The target is a methyl-accepting chemotaxis protein from Peribacillus psychrosaccharolyticus.

Target sequence: MDLQQGMNQQLQDIAGHIGHLSAEGGLISNSMIELKQKHQYNDGNITEIATAIEQVSATFQEISAHVEHVSQKSEHLYALQNK

Starting minibinder sequence: LKEELEIIKKTIELAEDNAKRITEIIAKLEDQAARVSKEPNSDKKVASIKSTIATQKKNRAAFIRMAELLKKVYKDFEKLYEAELHN

The two are predicted to dock like this:
Amino acid sequence: MDLQQGMNQQLQDIAGHIGHLSAEGGLISNSMIELKQKHQYNDGNITEIATAIEQVSATFQEISAHVEHVSQKSEHLYALQNK
Amino acid sequence: LKEELEIIKKTIELAEDNAKRITEIIAKLEDQAARVSKEPNSDKKVASIKSTIATQKKNRAAFIRMAELLKKVYKDFEKLYEAELHN
Repeated sequence: MDLQQGMNQQLQDIAGHIGHLSAEGGLISNSMIELKQKHQYNDGNITEIATAIEQVSATFQEISAHVEHVSQKSEHLYALQNK
Repeated sequence: LKEELEIIKKTIELAEDNAKRITEIIAKLEDQAARVSKEPNSDKKVASIKSTIATQKKNRAAFIRMAELLKKVYKDFEKLYEAELHN
């Protein structure tokens, strides 16, 4: 098997998985916005639960940054392979 | 590539940790719904809590799927790293 052909297949697989990660991230982002809007209108002040939801949101932002870093690396390798 | 493997491994942990945090949030919300349901005229409050629970279950599932996708990305990068070392 041609090593260059094998590396191109791996890079395509990575791009596909990153695309699915981005889609899941978009769904999470939308649902977090919706939760924050609903929480602001609620009649209860449940500080412990709200704090925990904010921690989930902060960690999600870190995950998103890591996915973007990996995506940029994958795109760079793909460009080098296909010059 | 070794740096990216470490980042991916950490990110898998973060996604799995978020799924665990959401499980705890759901448990607290379910307890709250049970307590509020004992109050008079609680139907709207209970429905709001149940809606939040449903959304959190979807988020938990999404973080679990992200962790699984990241494990596949880890294996893909690992194969690239192995190919680089043996050239």

All structures and binding outcomes described here were predicted computationally, and none was measured in an experiment.

## Round 1: position 52

The first substitution was T to M at position 52, in the binder's second helix, where threonine rested against target L35. Predicted binding was essentially unchanged, and the starting design remained the parent sequence. Methionine kept that contact and also reached target K38 and H39, so covering more surface here apparently added little.

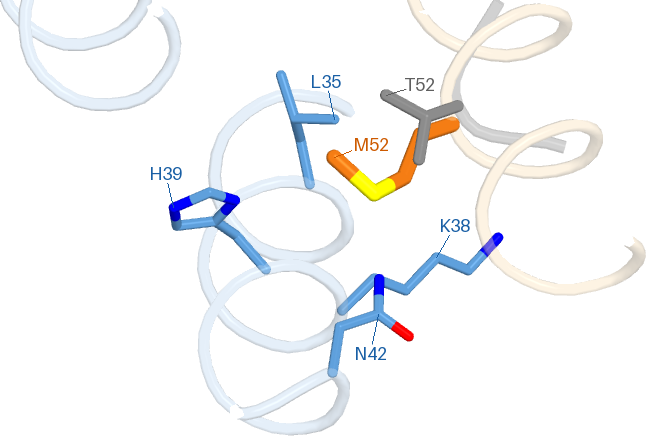
T to M at position 52, with the old side chain gray, the new one orange, and target L35, K38, H39 and N42 blue. These views use one predicted model apiece and draw its polar contacts as dashes; the text follows the consensus of the predictions, so the two can differ.

## Round 2: positions 63 and 87

F to D at position 63 came with N to M at position 87. The phenylalanine sat among target I28, V56, F60 and I63, while the terminal asparagine grazed target L3. The pair was predicted to diminish binding and was dropped. Aspartate only brushed target I28, and methionine found no steady partner. Putting a charge into a hydrophobic patch was the likelier cause, though the substitutions were not separated.

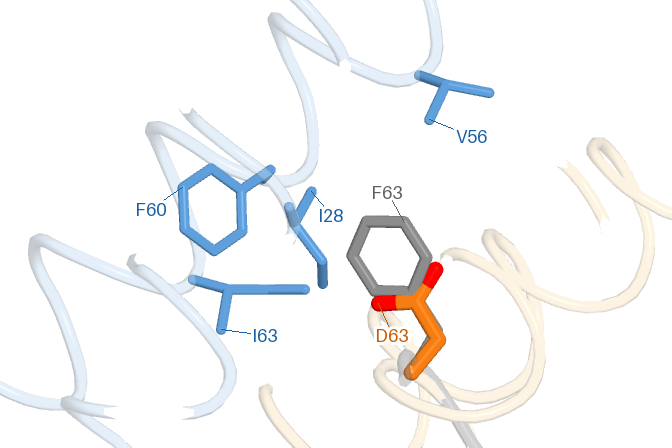
F to D at position 63, with target I28, V56, F60 and I63.

## Round 3: position 63

F to V at position 63 put a small hydrophobic residue in place of the ring lying in that same patch. The modelled interaction got weaker, so phenylalanine stayed. Valine reached only target F60, and binder N18 lost its hydrogen bond to the backbone of target V56. The site seemed to need reach as well as hydrophobicity.

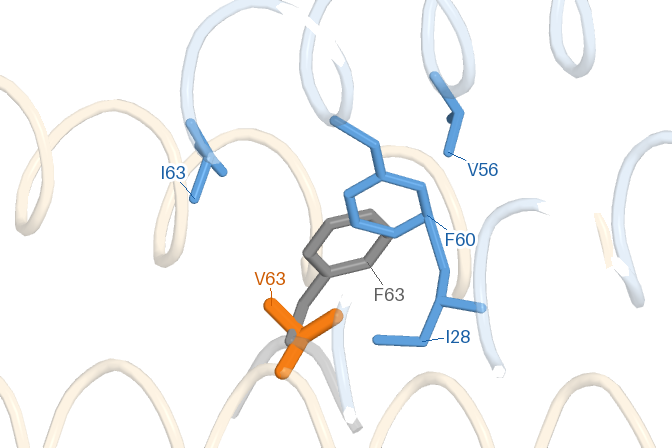
F to V at position 63, beside target I28, V56, F60 and I63.

## Round 4: positions 28 and 80

K to I at position 28 was paired with L to E at position 80. The lysine lay along target E48 and I49, forming a salt bridge with the former, and the leucine touched target M7 and Q10. Together they were predicted to destabilize the complex, and neither was kept. Isoleucine contacted target N45, E48 and I49 without the salt bridge, while glutamate only skimmed target L3 and Q81. Either the lost charge pair or the lost leucine packing could have been responsible.

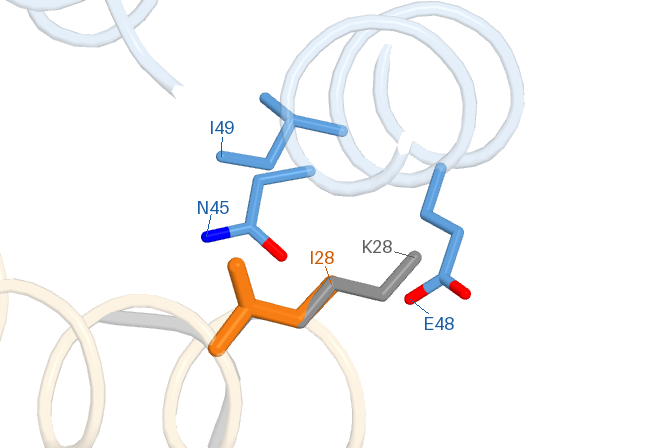
K to I at position 28 near target N45, E48 and I49, with the old binder overlaid on the new pose.

## Round 5: position 59

N to Q at position 59 lengthened a second-helix amide that hydrogen bonded to target S31. This was predicted to boost binding, and it entered the parent sequence. Glutamine lay against target L21 and I28 and hydrogen bonded to the backbone of that leucine, while its own backbone bonded to target E24. Binder I49 and T55 also gained contacts, suggesting that the extra methylene helped this stretch of helix settle against the target.

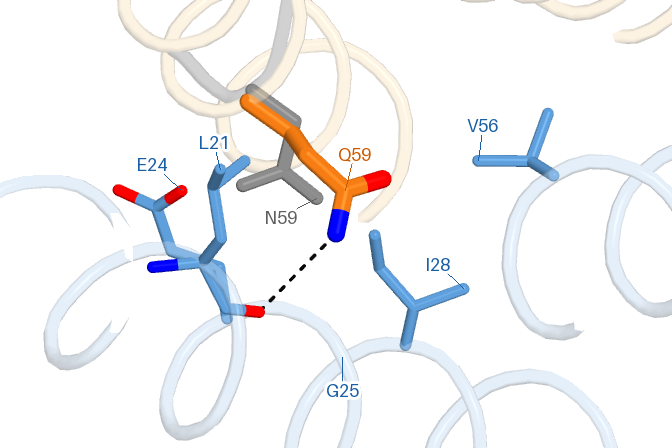
N to Q at position 59 near target L21, E24 and I28, with the old binder overlaid on the new pose.

## Round 6: positions 32 and 77

Q to I at position 32 accompanied F to V at position 77. The glutamine hydrogen bonded to target D43 and N45 and touched I46; the phenylalanine contacted target M7, V70, K73 and S74. The modelled interaction got far weaker, and the parent sequence stood. The binder could no longer be placed reliably, leaving no new contacts to interpret. Removing polar bonds and aromatic bulk together may have loosened both ends of the interface.

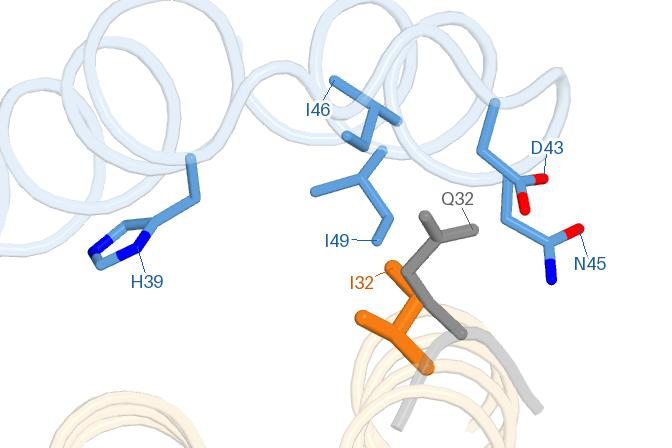
Q to I at position 32, with target D43, N45 and I46.

## Round 7: positions 14 and 70

L to D at position 14 and L to D at position 70 altered both binder helices. The first leucine met target T59, E62 and I63, and the second met target I14. The combination was predicted to diminish binding and was discarded. In a shifted pose, binder D14 still touched target T59 and I63 but sat near the negative E62, while binder D70 met target L21. Repulsion and the cost of burying carboxylates were both plausible causes.

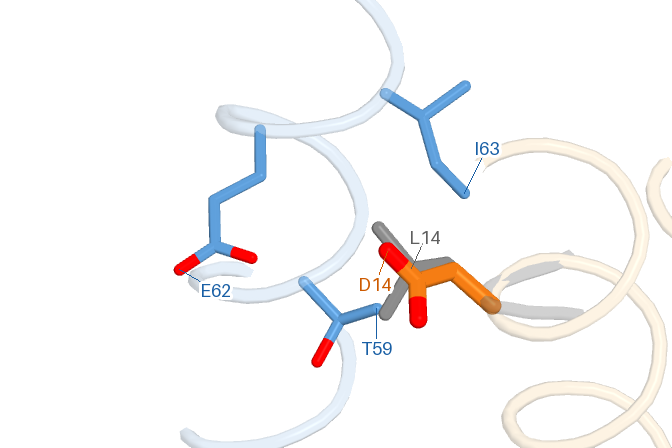
L to D at position 14 near target T59, E62 and I63, with the old binder overlaid on the new pose.

## Round 8: positions 63 and 80

Next came F to W at position 63 with L to V at position 80. In the parent sequence, the phenylalanine contacted target L21, V56, F60 and I63, and the leucine touched target L3. These were predicted to destabilize the complex severely and were not retained. Tryptophan held the same partners except target L21, and valine met target M7. Binder N18 and Q32 lost hydrogen bonds, perhaps because the larger ring disturbed the fit, although the shorter valine could also have contributed.

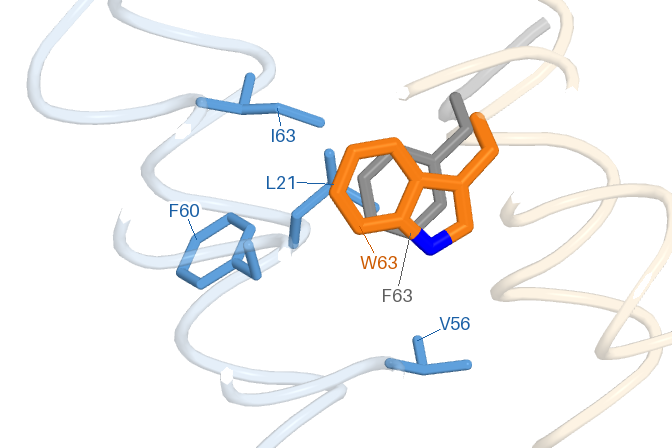
F to W at position 63, among target L21, V56, F60 and I63.

## Round 9: position 14

L to E at position 14 changed only the leucine lying against target T59, E62 and I63. The modelled interaction weakened, so leucine remained. The pose shifted, and glutamate gained a hydrogen bond to target H66 but lay close to target E62. As with aspartate, an acid seemed poorly suited to this partly hydrophobic, partly negative site.

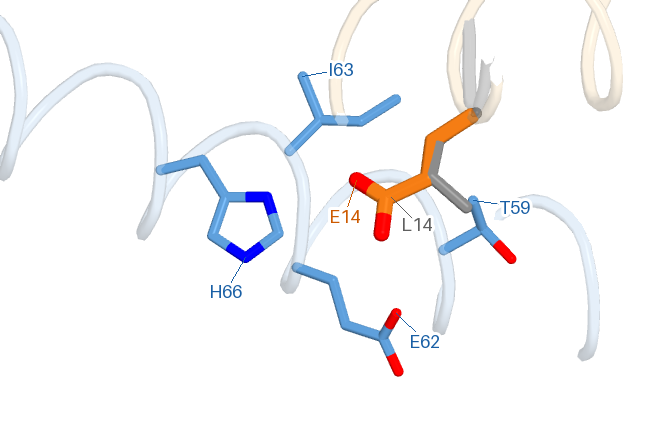
L to E at position 14 near target T59, E62, I63 and H66, with the old binder overlaid on the new pose.

## Round 10: position 18

N to T at position 18 replaced a first-helix amide that touched target V56 and T59 and hydrogen bonded to the valine's backbone. The substitution was predicted to diminish binding and was set aside. Threonine kept only the packing against target V56, and binder R21 lost its hydrogen bond to target T59. The shorter side chain probably could not reach the backbone.

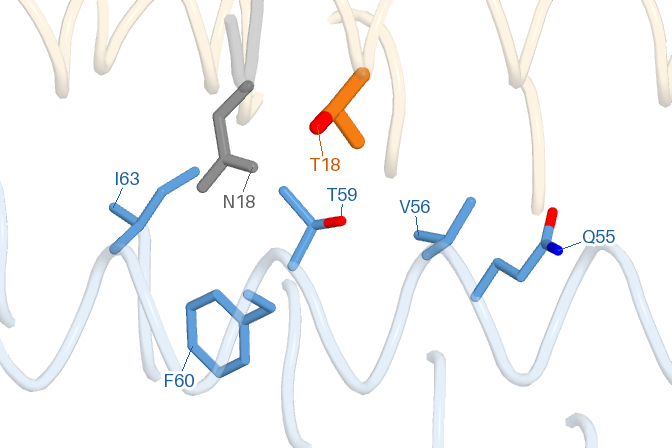
N to T at position 18, beside target V56, T59 and F60.

## Round 11: positions 32 and 48

Q to L at position 32 was combined with S to K at position 48. The glutamine bonded to target D43 and N45 and leaned on I46, whereas the serine hardly reached target E34. A weaker modelled interaction followed, leaving the parent sequence unchanged. Leucine contacted target I46 and I49, and lysine met target S31 and L35 and formed a salt bridge with E34. These gains may not have repaid the loss of glutamine's hydrogen bonds, but neither substitution was tested alone.

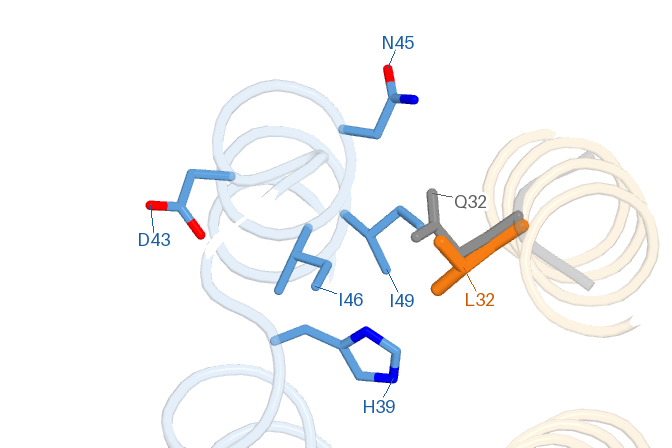
Q to L at position 32, with target D43, N45, I46 and I49.

## Round 12: position 29

L to V at position 29 shortened a first-helix side chain resting on target I49. Predicted binding stayed about level, and leucine was retained. Valine still reached target I49, suggesting some tolerance for a smaller hydrophobic residue here.

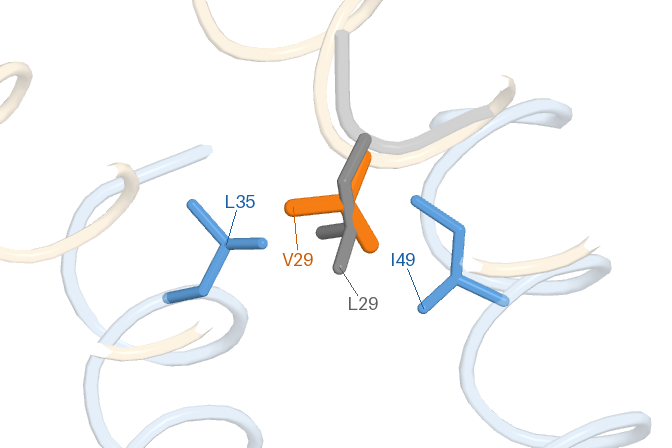
L to V at position 29, near target L35 and I49.

## Round 13: position 56

Q to E at position 56 put a charge on a second-helix side chain that touched target I28. It was predicted to stabilize the complex and joined Q59 in the parent sequence. The pose shifted, bringing glutamate against target L35. Binder S48 met target Y41, and binder S51 and T55 hydrogen bonded to target K38 and E34, respectively. The benefit may have come from this repositioning, since glutamate's own contact did not explain it.

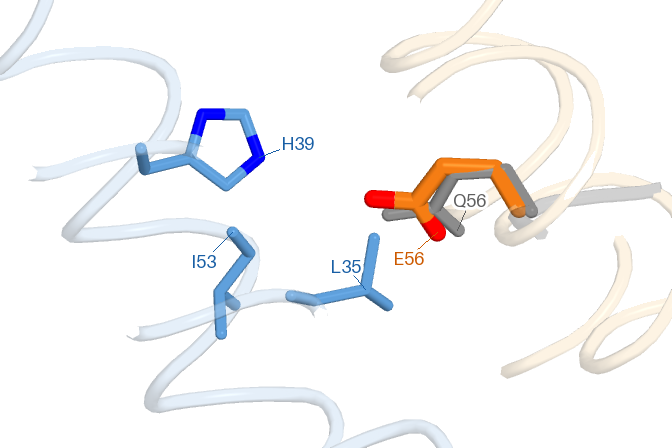
Q to E at position 56 near target L35, H39 and I53, with the old binder overlaid on the new pose.

## Round 14: position 76

D to L at position 76 removed an acid that touched target I14 and sat close to the like charge of target D13. The modelled interaction was about as strong as before, and the substitution was not adopted. Leucine lay against target Q10, D13 and I14. Relieving the repulsion looked chemically favorable but was apparently insufficient by itself.

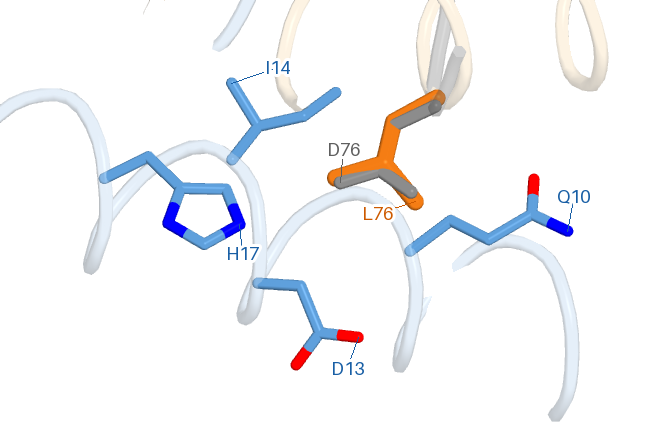
D to L at position 76, with target Q10, D13, I14 and H17.

## Round 15: positions 62 and 76

A to R at position 62 was made together with D to L at position 76. The alanine touched target I28, and the aspartate again lay by target D13 and I14. This pair was predicted to boost binding, and both passed into the parent sequence. Arginine extended across target L27 and I28 and hydrogen bonded to S31, while leucine repeated its contacts from the previous round. Because leucine alone had been neutral, arginine probably made the difference, though it may have needed the leucine alongside it.

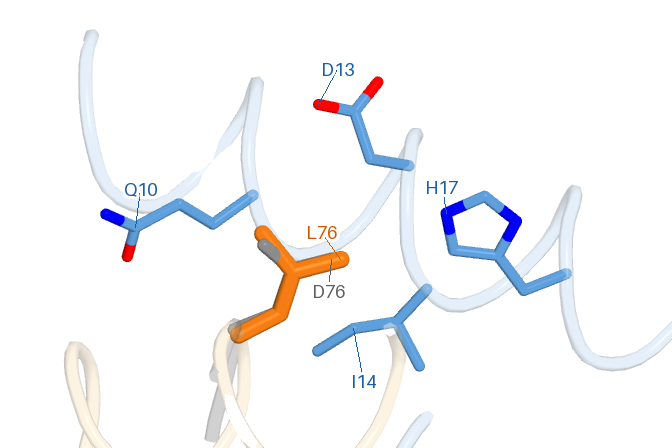
D to L at position 76, beside target Q10, D13, I14 and H17.

## Round 16: positions 80 and 87

L to K at position 80 came with N to H at position 87. The leucine now nestled among target M7, Q10 and L11, and the asparagine grazed target L3. The substitutions were predicted to destabilize the complex and were dropped. Lysine retained only target M7, and histidine made no lasting contact. Lost hydrophobic packing at position 80 was the likelier explanation, although it was not isolated.

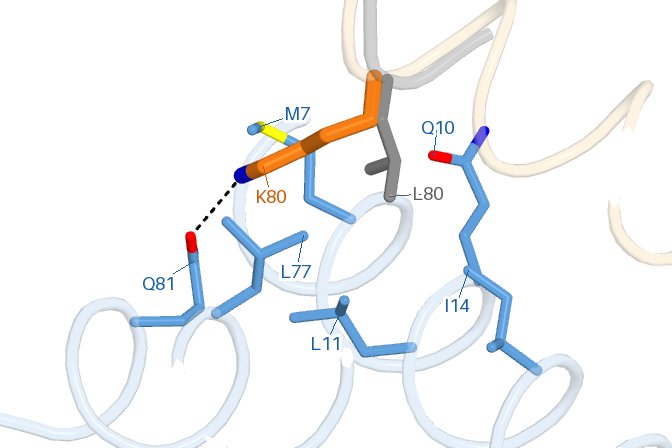
L to K at position 80, near target M7, Q10 and L11.

## The resulting design

The best design came from round 15 and carried Q to E at position 56, N to Q at position 59, A to R at position 62 and D to L at position 76. Its modelled interaction was far stronger than the starting design's, and its interface was predicted with confidence.

Final sequence: LKEELEIIKKTIELAEDNAKRITEIIAKLEDQAARVSKEPNSDKKVASIKSTIATEKKQRARFIRMAELLKKVYKLFEKLYEAELHN

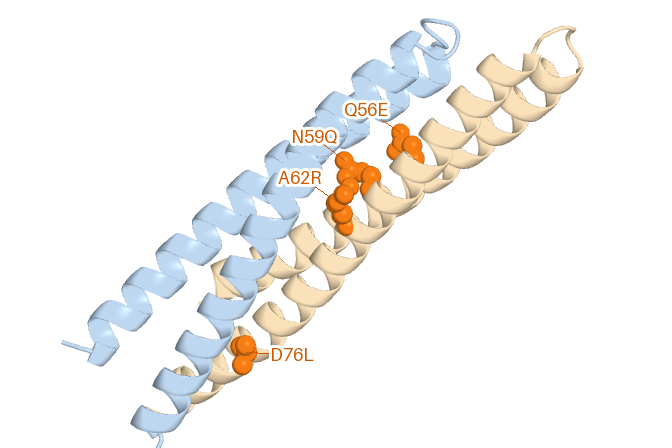
The whole final complex, with the target pale blue, the binder pale orange, and side chains that differ from the start as orange spheres.

## What the target wants

The predictions favored a hydrophobic core centered on binder F63, against target I28, V56, F60 and I63. Valine there weakened predicted binding, as did pairs containing aspartate or tryptophan. On the first helix, they favored leucine at position 14, with no acid beside target E62, and asparagine at position 18 to reach the backbone of target V56.

The predicted gains clustered in the middle of the second helix, where long polar side chains could both pack and hydrogen bond. In the final model, binder E56 lay on target L35 and bonded to target H39. Binder Q59 had changed partners, touching target I28 and L35 and bonding to target S31 and the I28 backbone. Binder R62 covered target L27 and I28 and also bonded to S31, in a design that placed binder L76 against target I14.

Binder K28, Q32, L70, F77 and L80 looked worth preserving, although that evidence came only from paired substitutions, while positions 29 and 52 tolerated the hydrophobic replacements tried. Overall, the predictions favored keeping charges out of the leucine sites, preserving the size of the aromatic residues, and adding packing without giving up existing hydrogen bonds.